The starting design was an 80-residue minibinder against a SLOG family protein from Ruminococcus.

Target: MTCTITSRGFELLLALQIAPPERFPKNALSILKCNLLEILCALVEKGYTDFYVNGAYGIPFWSAEMICALKLYHPALRLHLVQPYPEHNAGWKPELRERFQQILEKADEVFCAEPEETADCYEAADRIMCSASDLLVIFGTRSANRSMVSYAGMQDVPVFSLKWENLLIP

Starting binder: MARRRRGGRNMTPEEREELFEELLEELLKIKKSGKYDEAEKVVKKELPGYSKRVQKVVVGVVKYGKPSDLKILLILFILY

Co-folded model of the target and the binder:
Amino acid sequence: MTCTITSRGFELLLALQIAPPERFPKNALSILKCNLLEILCALVEKGYTDFYVNGAYGIPFWSAEMICALKLYHPALRLHLVQPYPEHNAGWKPELRERFQQILEKADEVFCAEPEETADCYEAADRIMCSASDLLVIFGTRSANRSMVSYAGMQDVPVFSLKWENLLIP
Amino acid sequence: MARRRRGGRNMTPEEREELFEELLEELLKIKKSGKYDEAEKVVKKELPGYSKRVQKVVVGVVKYGKPSDLKILLILFILY
């Protein structure tokens, strides 16, 4: 079975920008990543073997790294990376670019949705991934993701949506 | 000189960096020696604030990954 993992990565980055670092608990990301791994492992246990991510920083990026780790001893797992456009990570910090390069090397499939940056390039990637999937997992609100929820409905792909804030609950 | 840390909540950036460096060094020694039973003990002791699932994935990467795979995984969970 195939699933797409997507998030409004901008929403997570916006939350970090709005909340001063001292107001956002340092452990909040640790809790989120623990809960994200639990969800990914639950999907693997239910028979999902093929995971699509768009490569945005945040939940898509962390999910990709977690799948790369699980692949080392779960050989049926496949990681598919649909980048919004080439070099979308060019402005990232060097250490993040190095980590993304490891995802590129370990992914079973890599391609770009658009030849260059466009206003809709992240949704273009998500639509390609959703069309290839049996399940769309959205970390975000349905109202902020109305276009993708509608698209999934047109593709007869069920949607599981979870606000990213729910990943902060131990 | 290394100190045991609880892991998880309320670590300073400096404490997270110290945990990362110490745990990576310790797990790389275990990986080189092949004494994987020790990896489970070390991970349980050093990452008590992390879920059992995270601990199991770290041990799995010690067993089956490269040193670079382990480094990246520890960065992911400990640093950011």
């Amino acid at each position: 079975m195939t699933c797409t993992i997507t998030s409004r990565g901008f929403e997570l980055l916006l939350a970090l920008q709005i909340a001063p670092p001292e107001r956002f608990p340092k452990n909040a990301l640790s809790i989120l990543k623990c809960n994200l791994l639990e969800i990914l492992c639950a999907l693997v246990e239910k028979g999902y073997t093929d995971f699509y991510v768009n490569g945005a920083y945040g939940i898509p990026f962390w999910s990709a790294e977690m799948i790369c780790a699980l692949k080392l001893y779960h050989p049926a797992l496949r990681l598919h990376l649909v980048q919004p456009y080439p070099e979308h990570n060019a402005g990232w910090k060097p250490e993040l670019r190095e980590r993304f390069q490891q995802i590129l090397e370990k992914a079973d499939e890599v391609f770009c949705a658009e030849p260059e940056e466009t206003a809709d390039c992240y949704e273009a990637a998500d639509r390609i991934m959703c069309s290839a999937s049996d399940l769309l997992v959205i970390f975000g609100t349905r109202s902020a993701n109305r276009s993708m929820v509608s698209y999934a409905g047109m593709q007869d792909v069920p949607v599981f949506s979870l606000k990213w804030e729910n990943l902060l609950i131990p | 000189m290394a100190r045991r840390r609880r892991g998880g909540r309320n670590m300073t950036p400096e404490e997270r960096e110290e945990l990362f460096e110490e745990l990576l060094e310790e797990l790389l020694k275990i990986k080189k020696s092949g004494k994987y039973d020790e990896a489970e003990k070390v991970v349980k002791k050093e990452l008590p604030g992390y879920s059992k699932r995270v601990q199991k994935v770290v041990v799995g990467v010690v067993k089956y990954g490269k040193p670079s795979d382990l480094k990246i995984l520890l960065i992911l969970f400990i640093l950011y």

The binder's third and fourth helices lay against a largely helical surface, covering target Leu37, Met66 and Leu72, with salt bridges to target Glu38, Glu45 and Lys106. Nothing was measured in the lab: every structure and effect came from computational prediction. All mutations were in the binder.

The first step, R9F+L73K, replaced a loop arginine hydrogen-bonded through its backbone to target Asn27 and a leucine that grazed target Ala69. It was predicted to destabilize the complex severely. No reliable pose emerged, leaving the cause open.

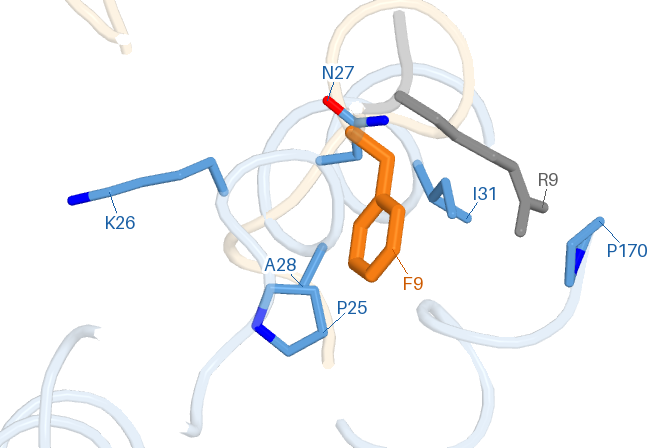
R9F overlaid on the earlier pose near target Lys26 and Asn27, with the old side chain gray, the new one orange and target residues blue. Dashes in these pictures mark polar contacts in a single prediction; the text goes by what most predictions agree on, which may be fewer bonds.

R9Q+L76E changed the same arginine along with Leu76, which nestled among target Lys33, Trp62, Glu65 and Met66. Predicted binding was far weaker, with no trustworthy pose. A carboxylate would plausibly suit this partly hydrophobic pocket poorly, especially beside Glu65.

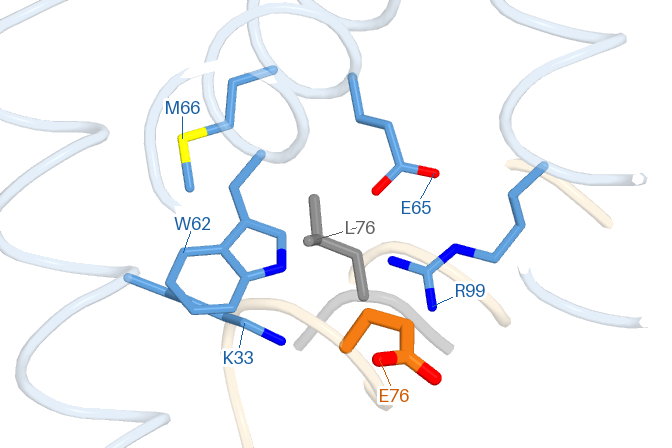
L76E among target Lys33, Trp62, Glu65 and Met66.

In I72S+F77Y, the isoleucine had rested on target Gln102 and the phenylalanine on target Lys33 and Met66. The result was a much poorer predicted binder that could not be placed confidently. Burying a tyrosine hydroxyl may have been costly, though the serine could have contributed.

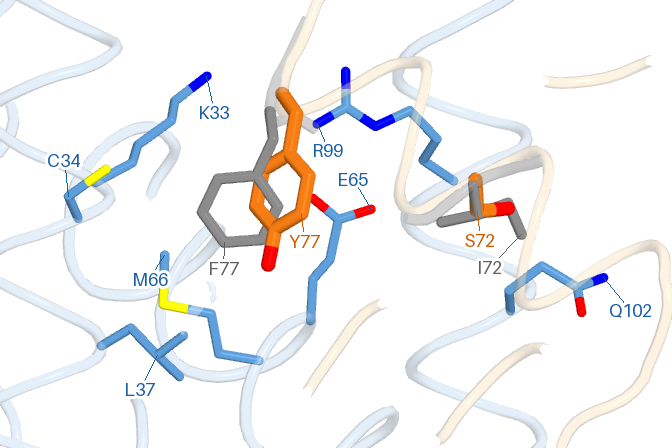
I72S+F77Y overlaid on the earlier pose near target Lys33, Met66 and Gln102.

R53M+L76T altered the pocket leucine and Arg53, which lay along target Leu37, Glu38 and Cys41 and formed salt bridges with target Glu38 and Glu45. The pair was predicted to bind far more weakly, and its position was uncertain. Methionine cannot pair with glutamates, and threonine offers less hydrophobic bulk than leucine.

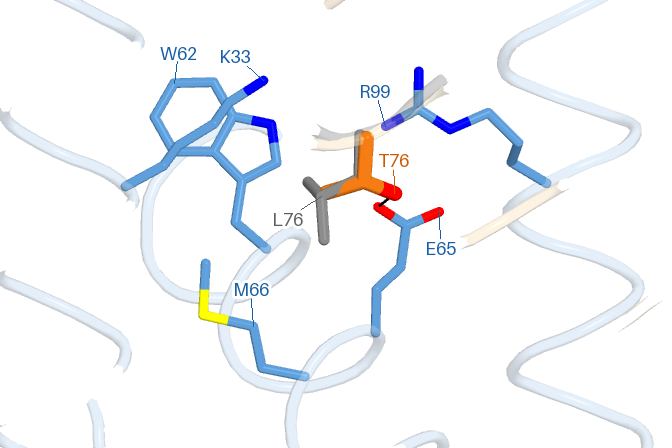
L76T beside target Trp62, Glu65 and Met66.

Next came Y50W+Y80Q. Tyr50 had leaned on target Cys34, and Tyr80 had made a backbone hydrogen bond to target Lys33. Predicted binding weakened. Gln80 reached target Leu29 and Ser30, but Trp50 found no lasting contact, perhaps because it was too bulky.

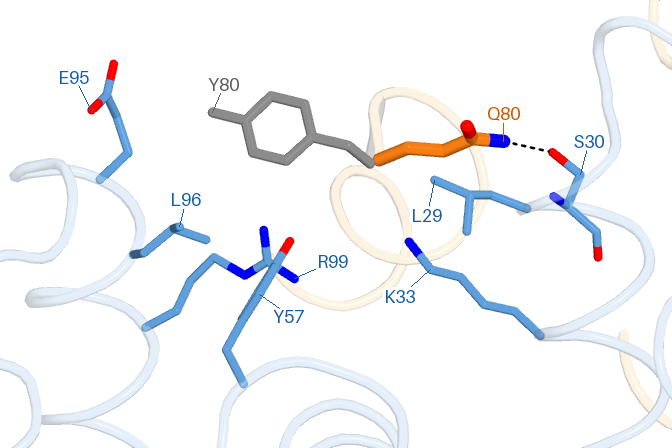
Y80Q near target Leu29, Ser30 and Lys33.

R9D+I72N replaced the arginine on target Asn27 and the isoleucine on target Gln102. It was predicted to stabilize the complex and became the best design so far. Both new residues only brushed their partners, but binder Asn10 gained a hydrogen bond to the backbone of target Lys26, and binder Phe77 reached target Leu37. The benefit may have been indirect, and neither mutation could be credited alone.

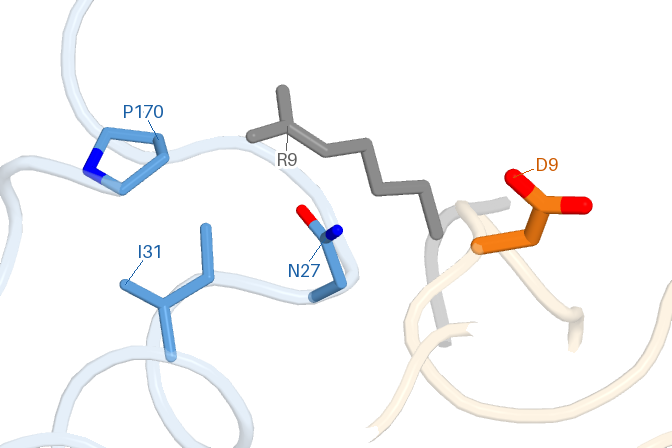
R9D near target Asn27 and Ile31.

On that new background, R53Q+F77R changed the arginine paired with target Glu45 and the ring covering target Lys33, Leu37 and Met66. Predicted binding became much weaker. The binder shifted, Gln53 traded the salt bridge for a hydrogen bond, and Arg77 kept only a backbone bond to Lys33. Losing both charge pairing and hydrophobic cover probably hurt.

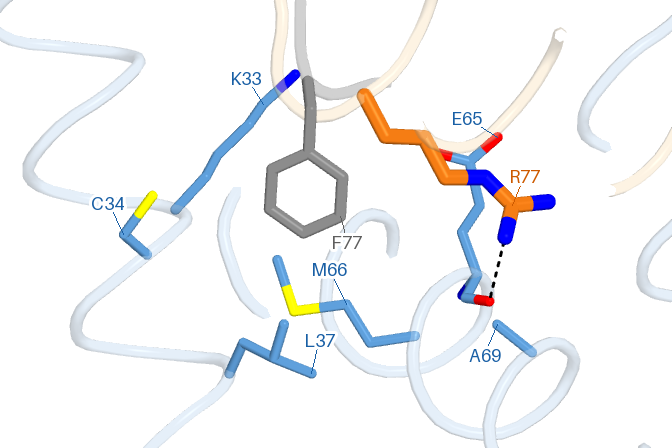
F77R near target Lys33, Leu37 and Met66.

G65N+Y80Q involved a loop glycine skimming target Leu72 and the terminal tyrosine, which now touched target Leu29 and bonded through its backbone to target Tyr57. This was a far poorer predicted binder, without a dependable pose. The turn between the helices may need glycine's flexibility, though that mutation was never isolated.

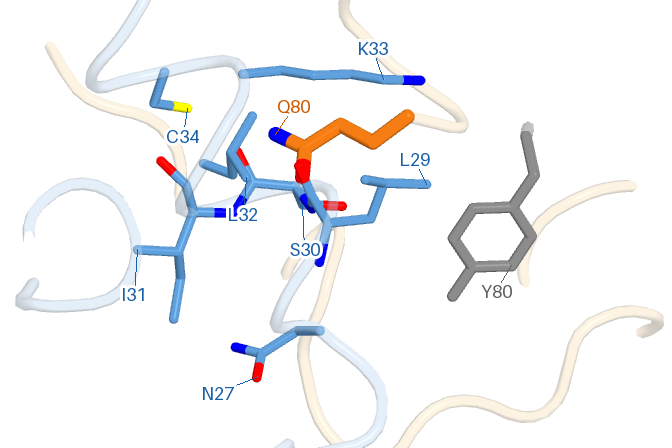
Y80Q overlaid on the earlier pose near target Leu29, Ser30 and Lys33.

Before K56W+Y64I, the lysine scarcely met target Tyr73, while the tyrosine lay against target Leu72 and Tyr73. The mutations were predicted to destabilize the complex greatly. Both new side chains contacted Tyr73, yet binder Val54 left target Leu37 and binder Val61 left target Ala69. The added contacts may have come at the expense of the helix's fit.

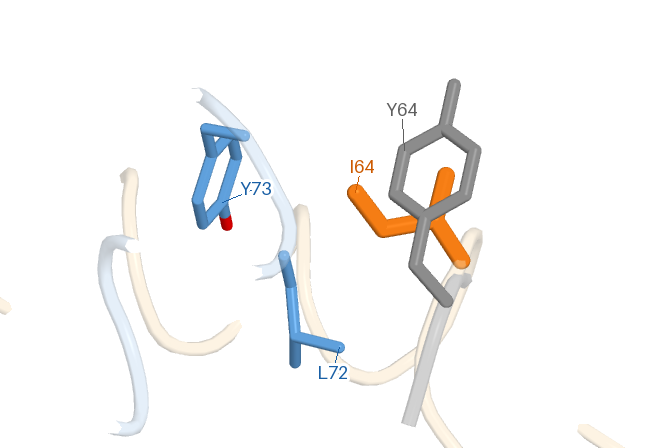
Y64I against target Leu72 and Tyr73.

R53K+L73Q exchanged the arginine bridging to target Glu45 and the leucine at the edge of target Ala69. The variant was predicted to bind more weakly. Lys53 kept the salt bridge and Gln73 bonded to the backbone of target Glu65, but binder Asn10 lost target Lys26 and binder Phe77 lost target Leu37. The cost seemed to lie away from the mutated sites.

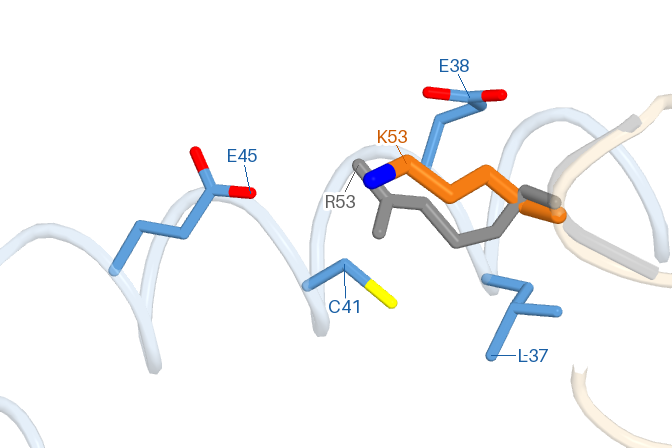
R53K beside target Leu37, Glu38, Cys41 and Glu45.

G60K+Y80P replaced a helical glycine just within reach of target Tyr73 and the tyrosine at target Leu29 and Tyr57. It gave a better predicted binder, carried forward as the best design so far. Lys60 lay against Tyr73, while Pro80 made no persistent contact and binder Val61 left target Ala69. Lysine probably helped by covering the ring and favoring a helix more than glycine does.

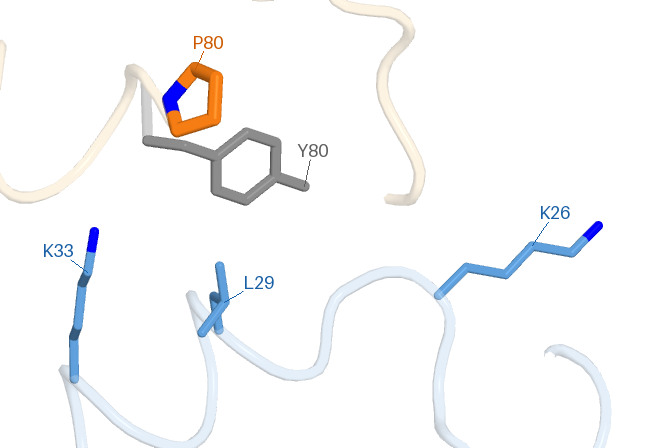
Y80P near target Lys26, Leu29 and Lys33.

R16K+K60G changed an arginine hydrogen-bonded to target Ser30 and returned the lysine on target Tyr73 to glycine. The complex was predicted to be less stable. Lys16 held no steady contact and Gly60 hardly reached Tyr73, although binder Val61 regained target Ala69. This fitted a useful role for Lys60, but the lost Ser30 bond could also explain it.

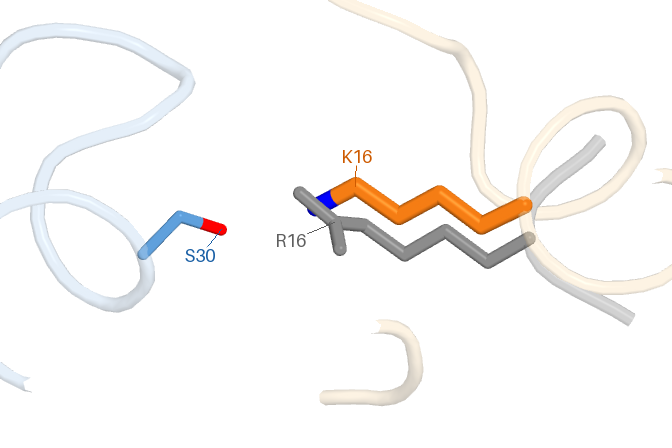
R16K near target Ser30.

R53M+F77Y revisited the arginine on target Glu38 and Glu45 and the phenylalanine on target Lys33, Leu37 and Met66. Predicted binding fell sharply, and no convincing pose remained. Each mutation had now fared badly with two different partners, casting suspicion on both.

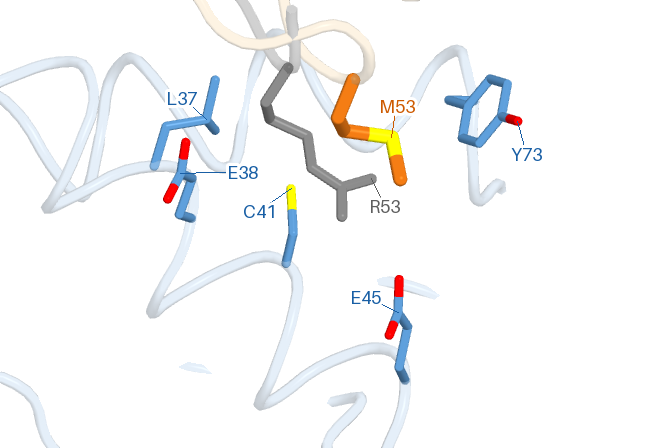
R53M near target Leu37, Glu38 and Glu45.

R16Q+L76D replaced the arginine bonded to target Ser30 and the leucine in the target's Trp62 and Met66 pocket. It was predicted to bind much more weakly. Gln16 lost Ser30, Asp76 retained only its backbone bond to target Lys33, and the binder moved, with its Phe77 now meeting target Trp62 and Glu65. As with glutamate, the pocket seemed inhospitable to negative charge.

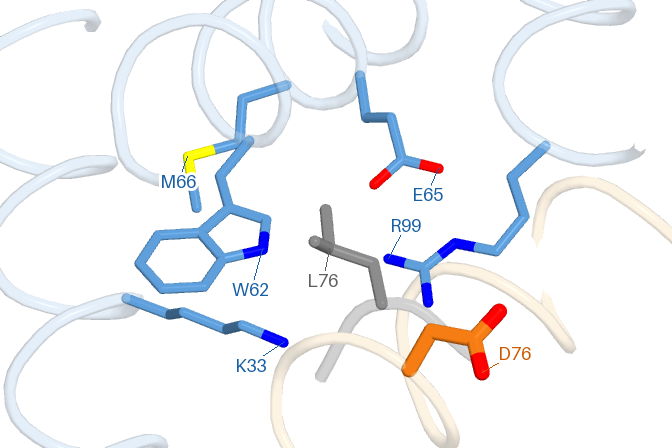
L76D among target Lys33, Trp62, Glu65 and Met66.

N10D+L76T changed that leucine again, plus an asparagine by then only grazing target Lys26. Predicted binding was essentially unchanged, and the mutations were not kept. Asp10 settled against Lys26, while Thr76 lost target Trp62 but kept target Met66 and hydrogen-bonded to target Glu65. A neutral polar residue could apparently fit here, pointing to R53M as the likelier problem in the fourth step, although the backgrounds differed.

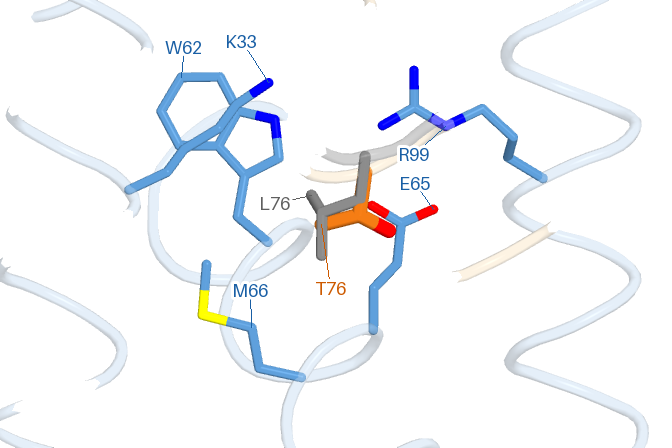
L76T beside target Lys33, Glu65 and Met66.

The best design overall carried R9D+I72N+G60K+Y80P. It was a far better predicted binder than the start, with a confidently modelled interface.

Final binder: MARRRRGGDNMTPEEREELFEELLEELLKIKKSGKYDEAEKVVKKELPGYSKRVQKVVVKVVKYGKPSDLKNLLILFILP

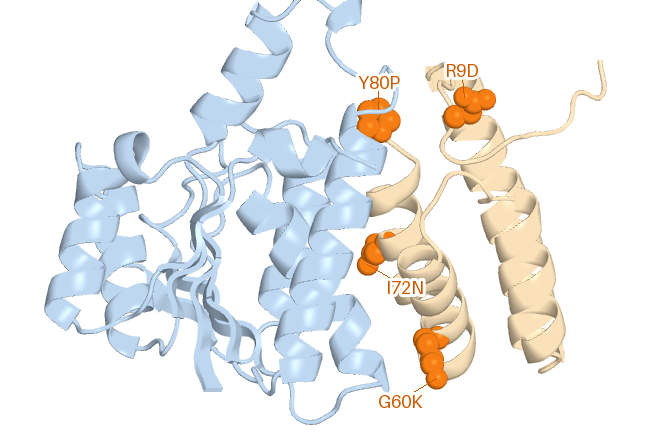
The final complex, with the target pale blue, the binder pale orange and side chains that differ from the start as orange spheres.

The predictions favored a hydrophobic center with charge pairing at its edges, though paired mutations left individual roles inferred. Binder Val54, Val57 and Phe77 covered target Leu37, and Leu76 filled the pocket at target Trp62 and Met66. Position 76 appeared to want an uncharged side chain, leucine or possibly threonine, and position 77 a nonpolar ring. Arginine was favored at 53, facing target Glu38 and Glu45, and at 16, reaching target Ser30. Binder Lys60 and Tyr64 covered target Tyr73, while the unmutated Asp69 paired with target Lys106. Positions 9, 72 and 80 needed no close contact. The predictions argued against acids at 76, polar or charged groups at 77 and loss of the positive charge at 53, and more tentatively against tryptophan at 50 or 56 and replacing Gly65.